# Mutating a minibinder against an archaeal MIP18 family-like protein

The target, an archaeal MIP18 family-like domain-containing protein (possibly just one domain of it): MVDPQDLERKVLEALRTVIDPEIGISIVDMGLIREITADEEGNVHIKMTLTTPGCPLMNLLLLSAEEAAKSVEGVKNVKVELVF

The starting 94-residue minibinder: SNYYELLKTPNGRKLVRLAKKMHRILRRGEEAPESDEREFRELARKVAGNYEYEHGIFKGAVRMKSEPPIYYGAIYLLIRNEYGNIIARLAVHH

Predicted structure:
Amino acid sequence: MVDPQDLERKVLEALRTVIDPEIGISIVDMGLIREITADEEGNVHIKMTLTTPGCPLMNLLLLSAEEAAKSVEGVKNVKVELVF
Amino acid sequence: SNYYELLKTPNGRKLVRLAKKMHRILRRGEEAPESDEREFRELARKVAGNYEYEHGIFKGAVRMKSEPPIYYGAIYLLIRNEYGNIIARLAVHH
């Protein structure tokens, strides 16, 4: 089992690869990631927000965040929850 | 990442310096001073001239289990020609 805090940090770093294609800044640096929690079993829960309701990129960014988090060694399941 | 064009003029250089100052403040979890935000808006307008432009400030905090929040922020400016192409960019982040 991996340390959940270490897993959370690695997931945060992976999320830095998810870039808003218009502005060219990661969703992390844009402040869109509100919370990351992981457990010892590799279940990861990410709370994410979007600055514009109805954003045409919403599904792309959510999917990209999920895929980036899944790429981290030790992650088994990822849930990305949109919050406001 | 490519604010090279901005460094060619005094107002562009001031804009870059101000954005870096504001970014350091945001990274501490603090608000940029209102006077800095106002000056940034004025400089962005001057630098853009007659071109269309947009700018903004992003800030946030990430909560993880038993850790203090990690603060993030970014400042950006995009200047576009009449065809919609970006001709100057400022992105201060990470």
């Amino acid at each position: 089992m991996v340390d959940p805090q270490d897993l959370e940090r690695k997931v945060l770093e992976a999320l830095r690869t998810v870039i808003d294609p218009e502005i060219g800044i990661s969703i992390v640096d844009m402040g869109l990631i509100r919370e990351i929690t992981a457990d010892e079993e590799g279940n990861v829960h990410i709370k994410m927000t979007l600055t514009t309701p109805g954003c045409p990129l919403m599904n792309l960014l959510l999917l990209s965040a999920e895929e980036a988090a899944k790429s981290v060694e030790g992650v088994k399941n990822v849930k990305v929850e949109l919050v406001f | 990442s490519n604010y090279y064009e901005l460094l060619k003029t005094p107002n562009g250089r001031k804009l870059v310096r101000l954005a870096k100052k504001m970014h350091r403040i945001l990274r501490r979890g603090e608000e940029a001073p209102e006077s800095d935000e106002r000056e940034f808006r004025e400089l962005a307008r001057k630098v853009a001239g007659n071109y269309e432009y947009e700018h903004g400030i992003f800030k946030g905090a990430v909560r993880m289990k038993s850790e203090p929040p990690i603060y993030y922020g970014a400042i950006y400016l995009l200047i576009r020609n009449e065809y919609g192409n970006i001709i100057a960019r400022l992105a201060v982040h990470h």

The target's site combines hydrophobic residues (Leu12, Ile23, Ile25, Val28, Met30, Ile33), a strand including Arg34, Glu35 and Ile36, and charges such as Glu8, Arg9, Arg16, Glu22 and Asp29. All structures and binding outcomes here are computed, not measured. Each variant is compared with its parent, the best design so far, and mutations are always in the binder.

## R63N

Binder Arg63, in strand 1, makes backbone hydrogen bonds with target Arg34 and Ile36 and a salt bridge with Glu35. Will R63N let the binder engage more strongly?

Prediction: No, far less strongly, and the variant cannot be placed reliably. Asparagine is short, uncharged and poorly suited to strands, so it may undermine the backbone pairing.

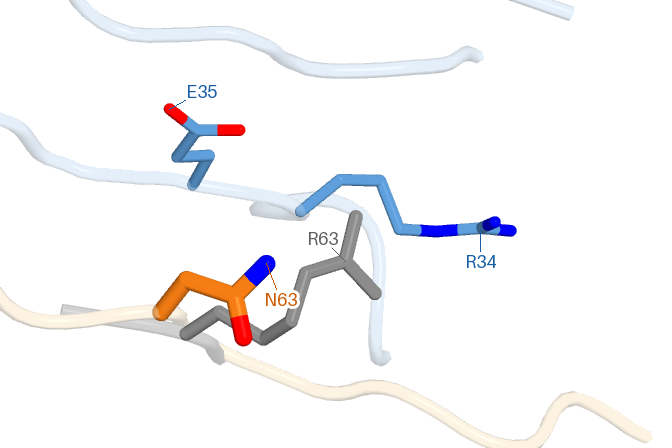
R63N beside target Arg34 and Glu35, with the old side chain gray, the new one orange and target residues blue. Dashes in these pictures mark polar contacts in a single prediction; the text goes by what most predictions agree on, which may be fewer bonds.

## Y72W

Binder Tyr72, in strand 2, touches target Leu12, Arg16, Val28 and Asp29, hydrogen-bonding to Arg16. Would Y72W disrupt binding?

Prediction: Yes, modelled binding weakens, and no dependable arrangement emerges. The larger indole may fit this spot poorly.

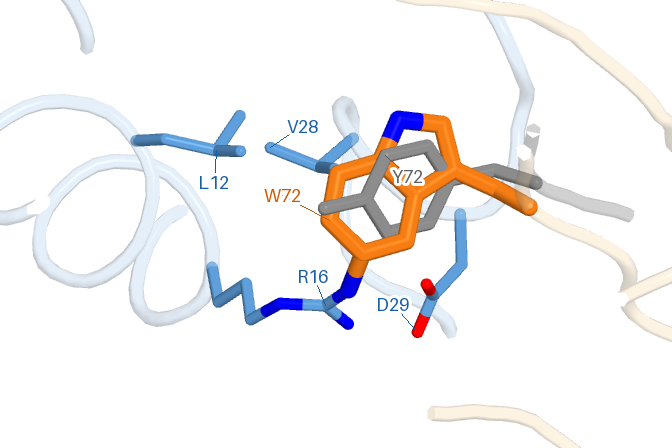
Y72W with target Leu12, Arg16, Val28 and Asp29.

## E67F

Binder loop residue Glu67 forms a salt bridge with target Arg9. What does E67F do to the interaction?

Prediction: Nothing notable; the computed interaction holds. Phenylalanine rests against target Gln5 and Arg9, perhaps compensating for the lost bridge. The parent stays.

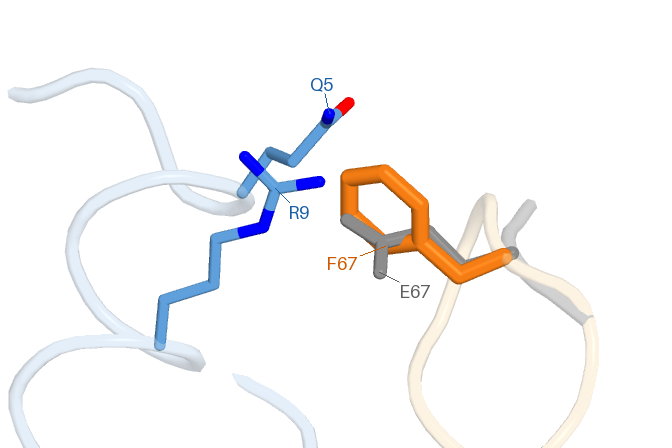
E67F with target Gln5 and Arg9.

## V62A

Binder Val62, in strand 1, nestles against target Leu12, Ile33 and Ile36. Would you keep V62A or drop it?

Prediction: Drop it; binding is expected to suffer. The binder's placement becomes uncertain, plausibly because alanine is too small to fill this hydrophobic patch.

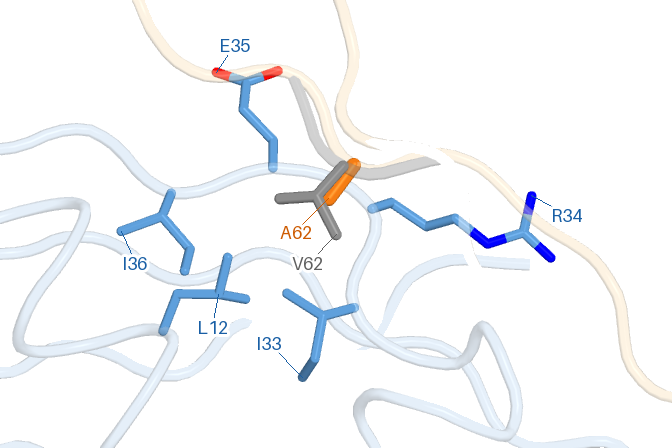
V62A with target Leu12, Ile33 and Ile36.

## F58I and A74P

Binder Phe58, in strand 1, contacts target Ile23 and Met30, while binder Ala74, in strand 2, meets target Ile25. Will F58I with A74P strengthen engagement?

Prediction: No, engagement weakens, with no trustworthy model of the complex. Losing the aromatic ring or putting proline in a strand could each be responsible.

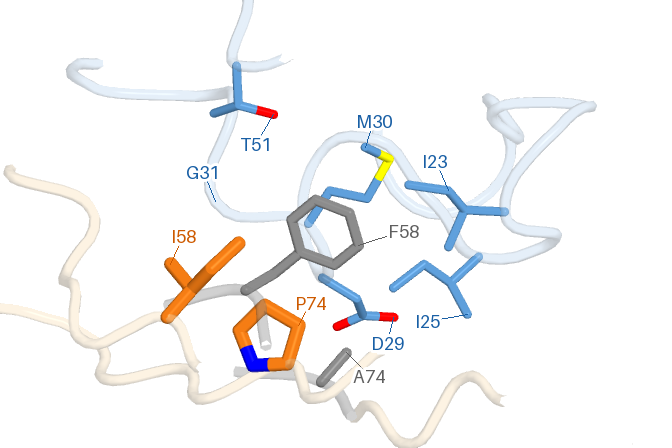
F58I and A74P with target Ile23, Ile25 and Met30.

## H94D

His94, the binder's last residue, leans on target Arg16. Would H94D disrupt binding?

Prediction: No, it enhances modelled binding, and this variant becomes the parent. Aspartate lies near the similarly charged target Asp29, so its contacts do not explain the gain.

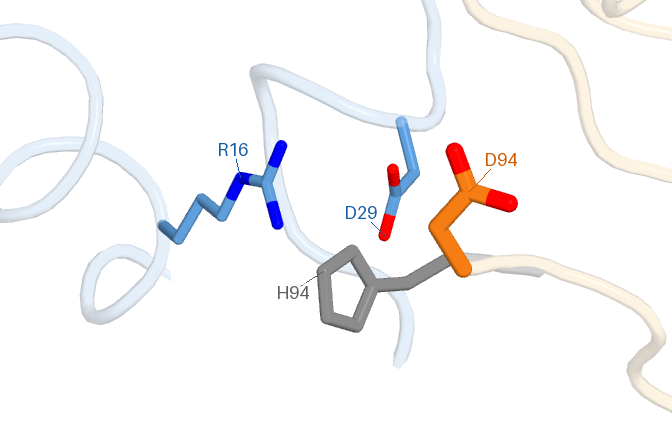
H94D with target Arg16 and Asp29.

## Y72E

In this parent, binder Tyr72 touches target Val28 and Asp29. What does Y72E do to the interaction?

Prediction: Little changes, and the parent stays. Glutamate still touches target Val28 and forms a salt bridge with Arg16, but repulsion from Asp29 may cancel the benefit.

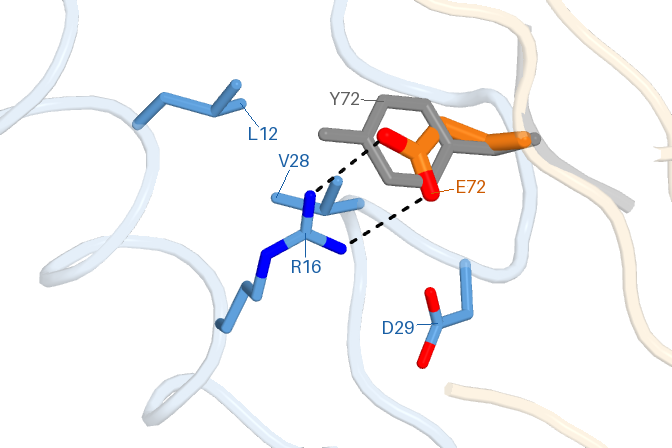
Y72E with target Arg16, Val28 and Asp29.

## A91G

Binder Ala91, in strand 3, sits against target Ile25. Would you keep A91G or drop it?

Prediction: Either way; computed binding doesn't shift, and alanine stays. Glycine makes no lasting contact, and binder Arg89 loses a hydrogen bond to the target's Ile23 backbone, while binder Lys65 gains contact with target Glu8. The methyl group seems dispensable.

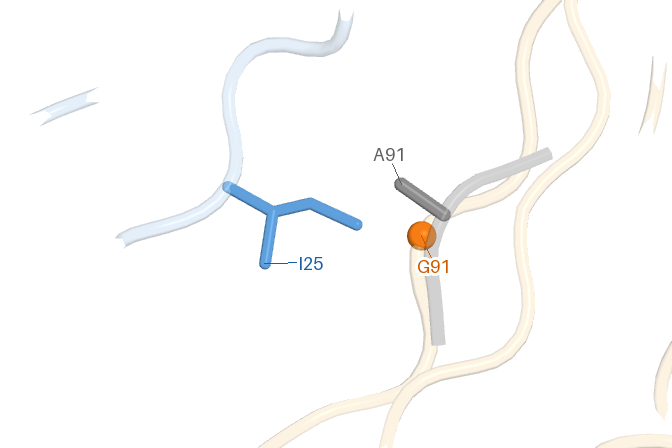
A91G with target Ile25.

## S66N and Y72V

Binder loop residue Ser66 contacts target Gln5, and binder Tyr72 lies against target Val28 and Asp29. Will S66N with Y72V let the binder engage more strongly?

Prediction: Yes, far more strongly, and both mutations carry forward. Asn66 only grazes target Gln5, and Val72 retains target Val28. Binder Met64 and Ile70 gain contacts with target Arg9 and Leu12, respectively. Against that, binder Lys65 loses its hydrogen bond to the target's Ala38 backbone, and binder Glu67 nears the like charge of target Glu8. A compact, strand-favoring valine may let the sheet settle closer, but neither mutation is tested alone.

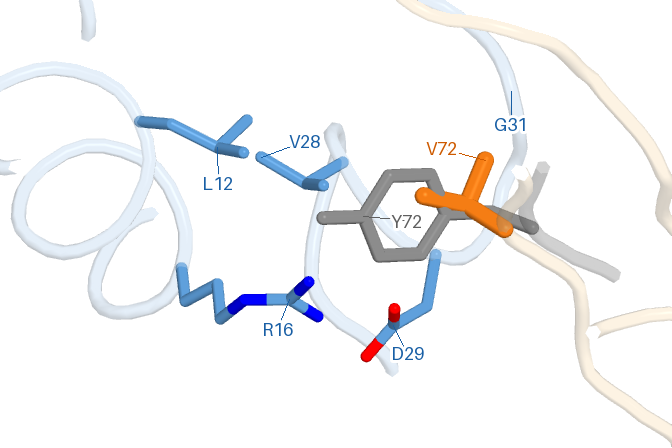
Y72V with target Leu12, Arg16, Val28 and Asp29.

## A61D and I86Y

Binder Ala61, in strand 1, skims target Ile33 and Arg34, and binder loop residue Ile86 just reaches target Glu22. Is the A61D and I86Y variant worth keeping?

Prediction: It makes little difference to modelled binding, so the parent stays. Asp61 remains peripheral, while Tyr86 hydrogen-bonds to the target's Glu22 backbone, perhaps merely replacing a bond to water.

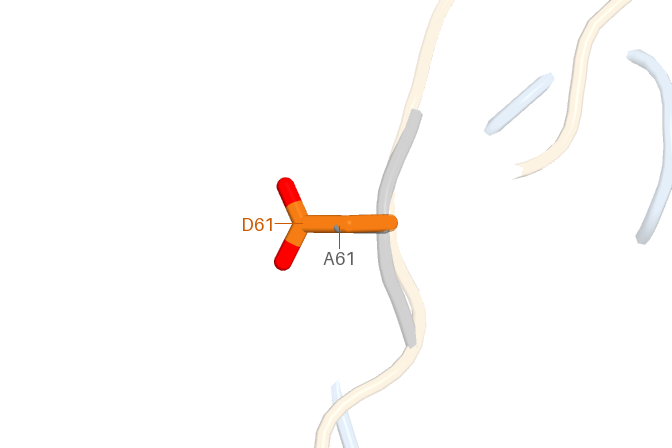
A61D, with no target residue near enough to draw.

## R63K

Binder Arg63 still pairs with the target strand and bridges to Glu35, with the target's positive Lys47 nearby. Would R63K disrupt binding?

Prediction: No, binding looks undisturbed, and arginine stays. Lysine preserves the backbone bonds to target Arg34 and Ile36 and lies along Glu35 without a salt bridge. Taken with R63N, this suggests that a long, positive side chain supporting the pairing matters more than the bridge itself.

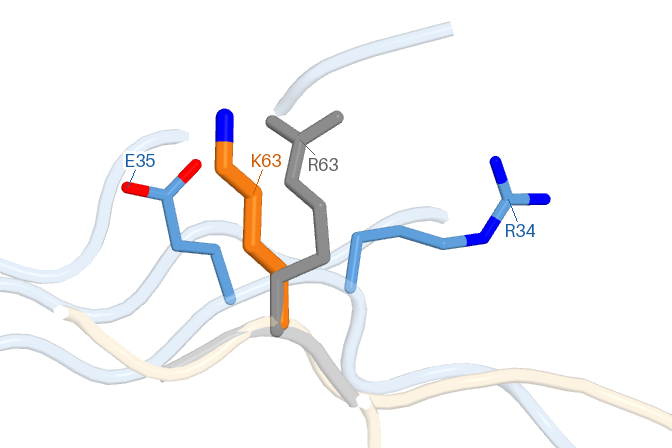
R63K with target Arg34 and Glu35.

## F58P

The ring of binder Phe58 covers target Ile23 and Met30. What does F58P do to the interaction?

Prediction: It loosens the computed interaction greatly. Proline has no consistent target contact, and binder Asp94 loses the salt bridge to target Arg16 and backbone hydrogen bond to Asp29 that it makes in this parent. Both variants lacking Phe58 fare worse, suggesting that the ring matters, though proline may also distort the strand.

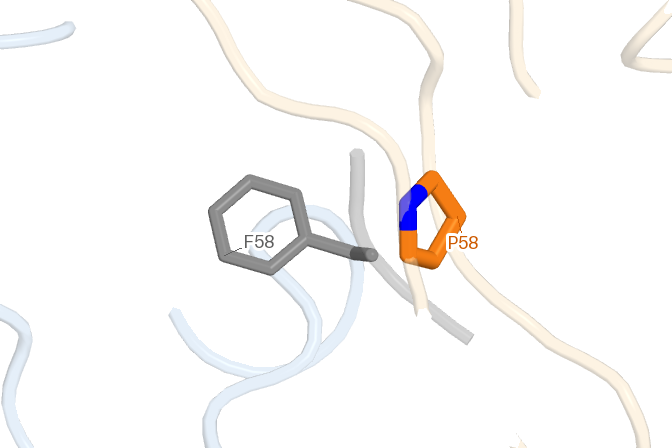
F58P, with the old binder overlaid on the new pose and no target residue near enough to draw.

## V72L and Y76L

In strand 2, binder Val72 touches target Val28, and binder Tyr76 spans target Ile23 and Ile25. Would you keep V72L with Y76L?

Prediction: Drop the pair; binding is expected to suffer badly. The leucines reach the same target residues, and binder Arg89 gains a hydrogen bond to the target's Gly24 backbone, but binder Asp94 loses its links to target Arg16 and Asp29. Altered side-chain shape may shift the sheet, though the blame cannot be assigned to either mutation.

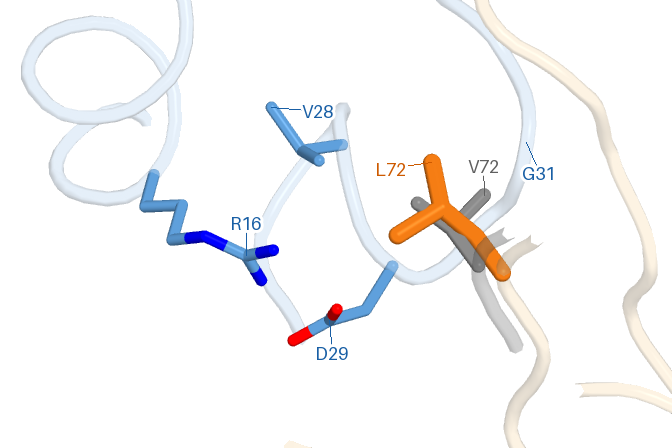
V72L with target Arg16, Val28 and Asp29.

## M64R and Y76W

Binder loop residue Met64 lies along target Glu8, Arg9 and Leu12, while binder Tyr76 contacts target Ile23 and Ile25. Will M64R with Y76W strengthen engagement?

Prediction: No, it remains about as strong, and the parent stays. Tryptophan keeps both isoleucine contacts, while arginine only brushes target Glu8 and Ile36. Binder Glu67 loses both its bridge to target Arg9 and its unfavorable proximity to Glu8, and binder Asp94 loses its backbone bond to target Asp29. Gains and losses may balance.

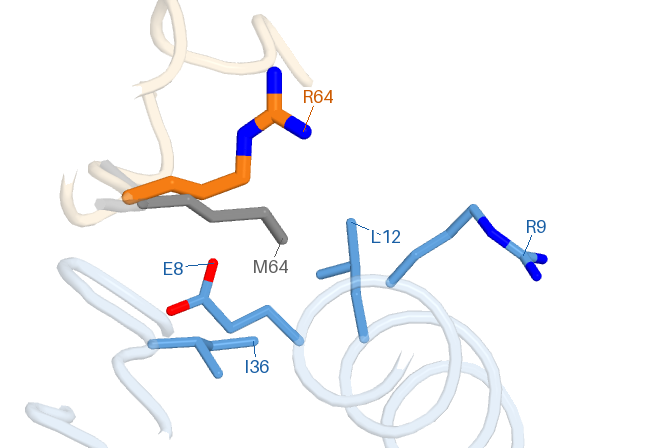
M64R with target Glu8, Arg9, Leu12 and Ile36.

## R89Y

Binder Arg89, in strand 3, makes only glancing contact with target Glu22 and Ile23. Would R89Y disrupt binding?

Prediction: No, modelled binding improves, and this variant becomes the parent. Tyrosine presses against target Ile23 and hydrogen-bonds to its backbone, which probably outweighs the lost salt bridge between binder Asp94 and target Arg16.

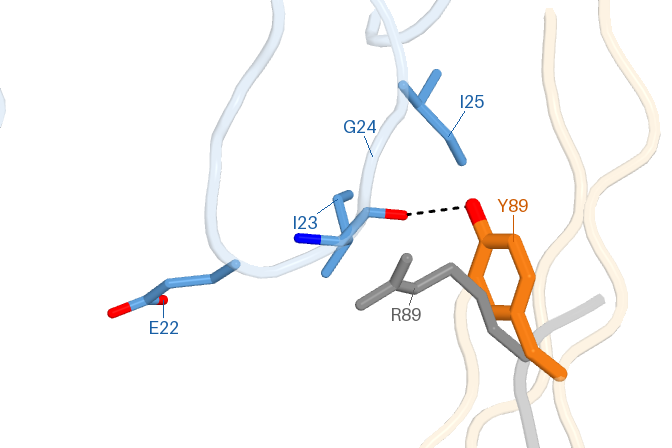
R89Y with target Glu22, Ile23, Gly24 and Ile25.

## K65S

Binder loop residue Lys65 hydrogen-bonds through its backbone to target Glu8. What does K65S do to the interaction?

Prediction: Nothing notable, so lysine stays. Serine keeps that bond, adding a backbone bond to target Gln5 and a side-chain bond to Glu8. These may be offset because binder Arg63 and Met64 lose packing against target Glu35 and Leu12, respectively.

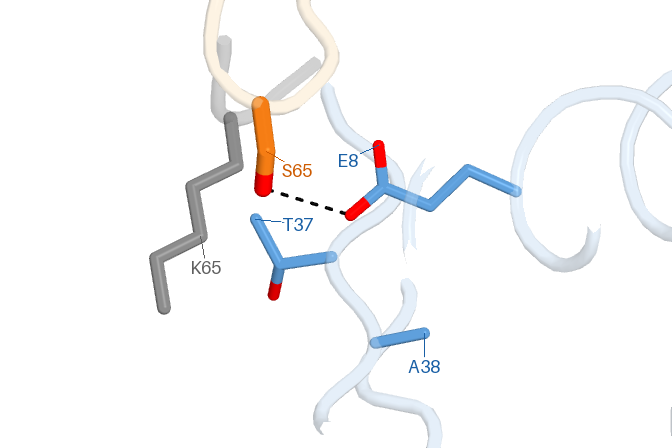
K65S with target Glu8, Thr37 and Ala38.

## What this target wants

The best design carries S66N, Y72V, R89Y and H94D. Its interface is confidently modelled, and it is predicted to bind far better than the start.

Its sequence: SNYYELLKTPNGRKLVRLAKKMHRILRRGEEAPESDEREFRELARKVAGNYEYEHGIFKGAVRMKNEPPIYVGAIYLLIRNEYGNIIAYLAVHD

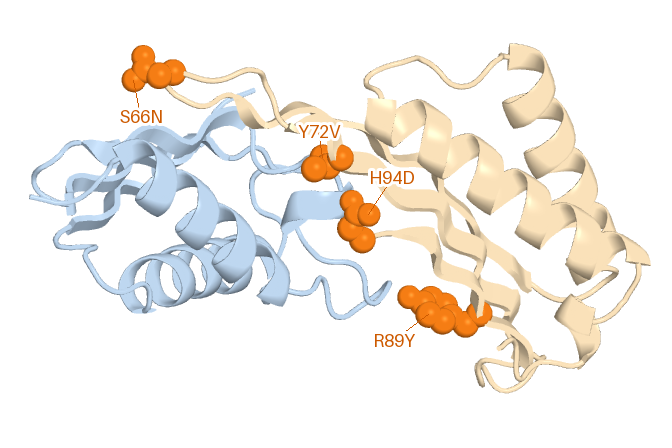
The final complex, with the target pale blue, the binder pale orange and side chains that differ from the start as orange spheres.

The predictions favor a binder strand paired with target Arg34 and Ile36, carrying arginine or lysine at 63 and enough hydrophobic bulk at 62, as valine provides, to reach target Leu12, Ile33 and Ile36. They also favor aromatic residues at binder positions 58, 76 and 89, gathered around target Ile23. Compact valine at 72, facing target Val28, does well in combination with Asn66, and aspartate is preferred to histidine at 94 for unclear reasons.

They disfavor asparagine at 63, alanine at 62, tryptophan at 72, leucines at 72 and 76 together, and variants with proline in the contacting strands. Extra polar contacts around the edge bring little predicted gain by themselves.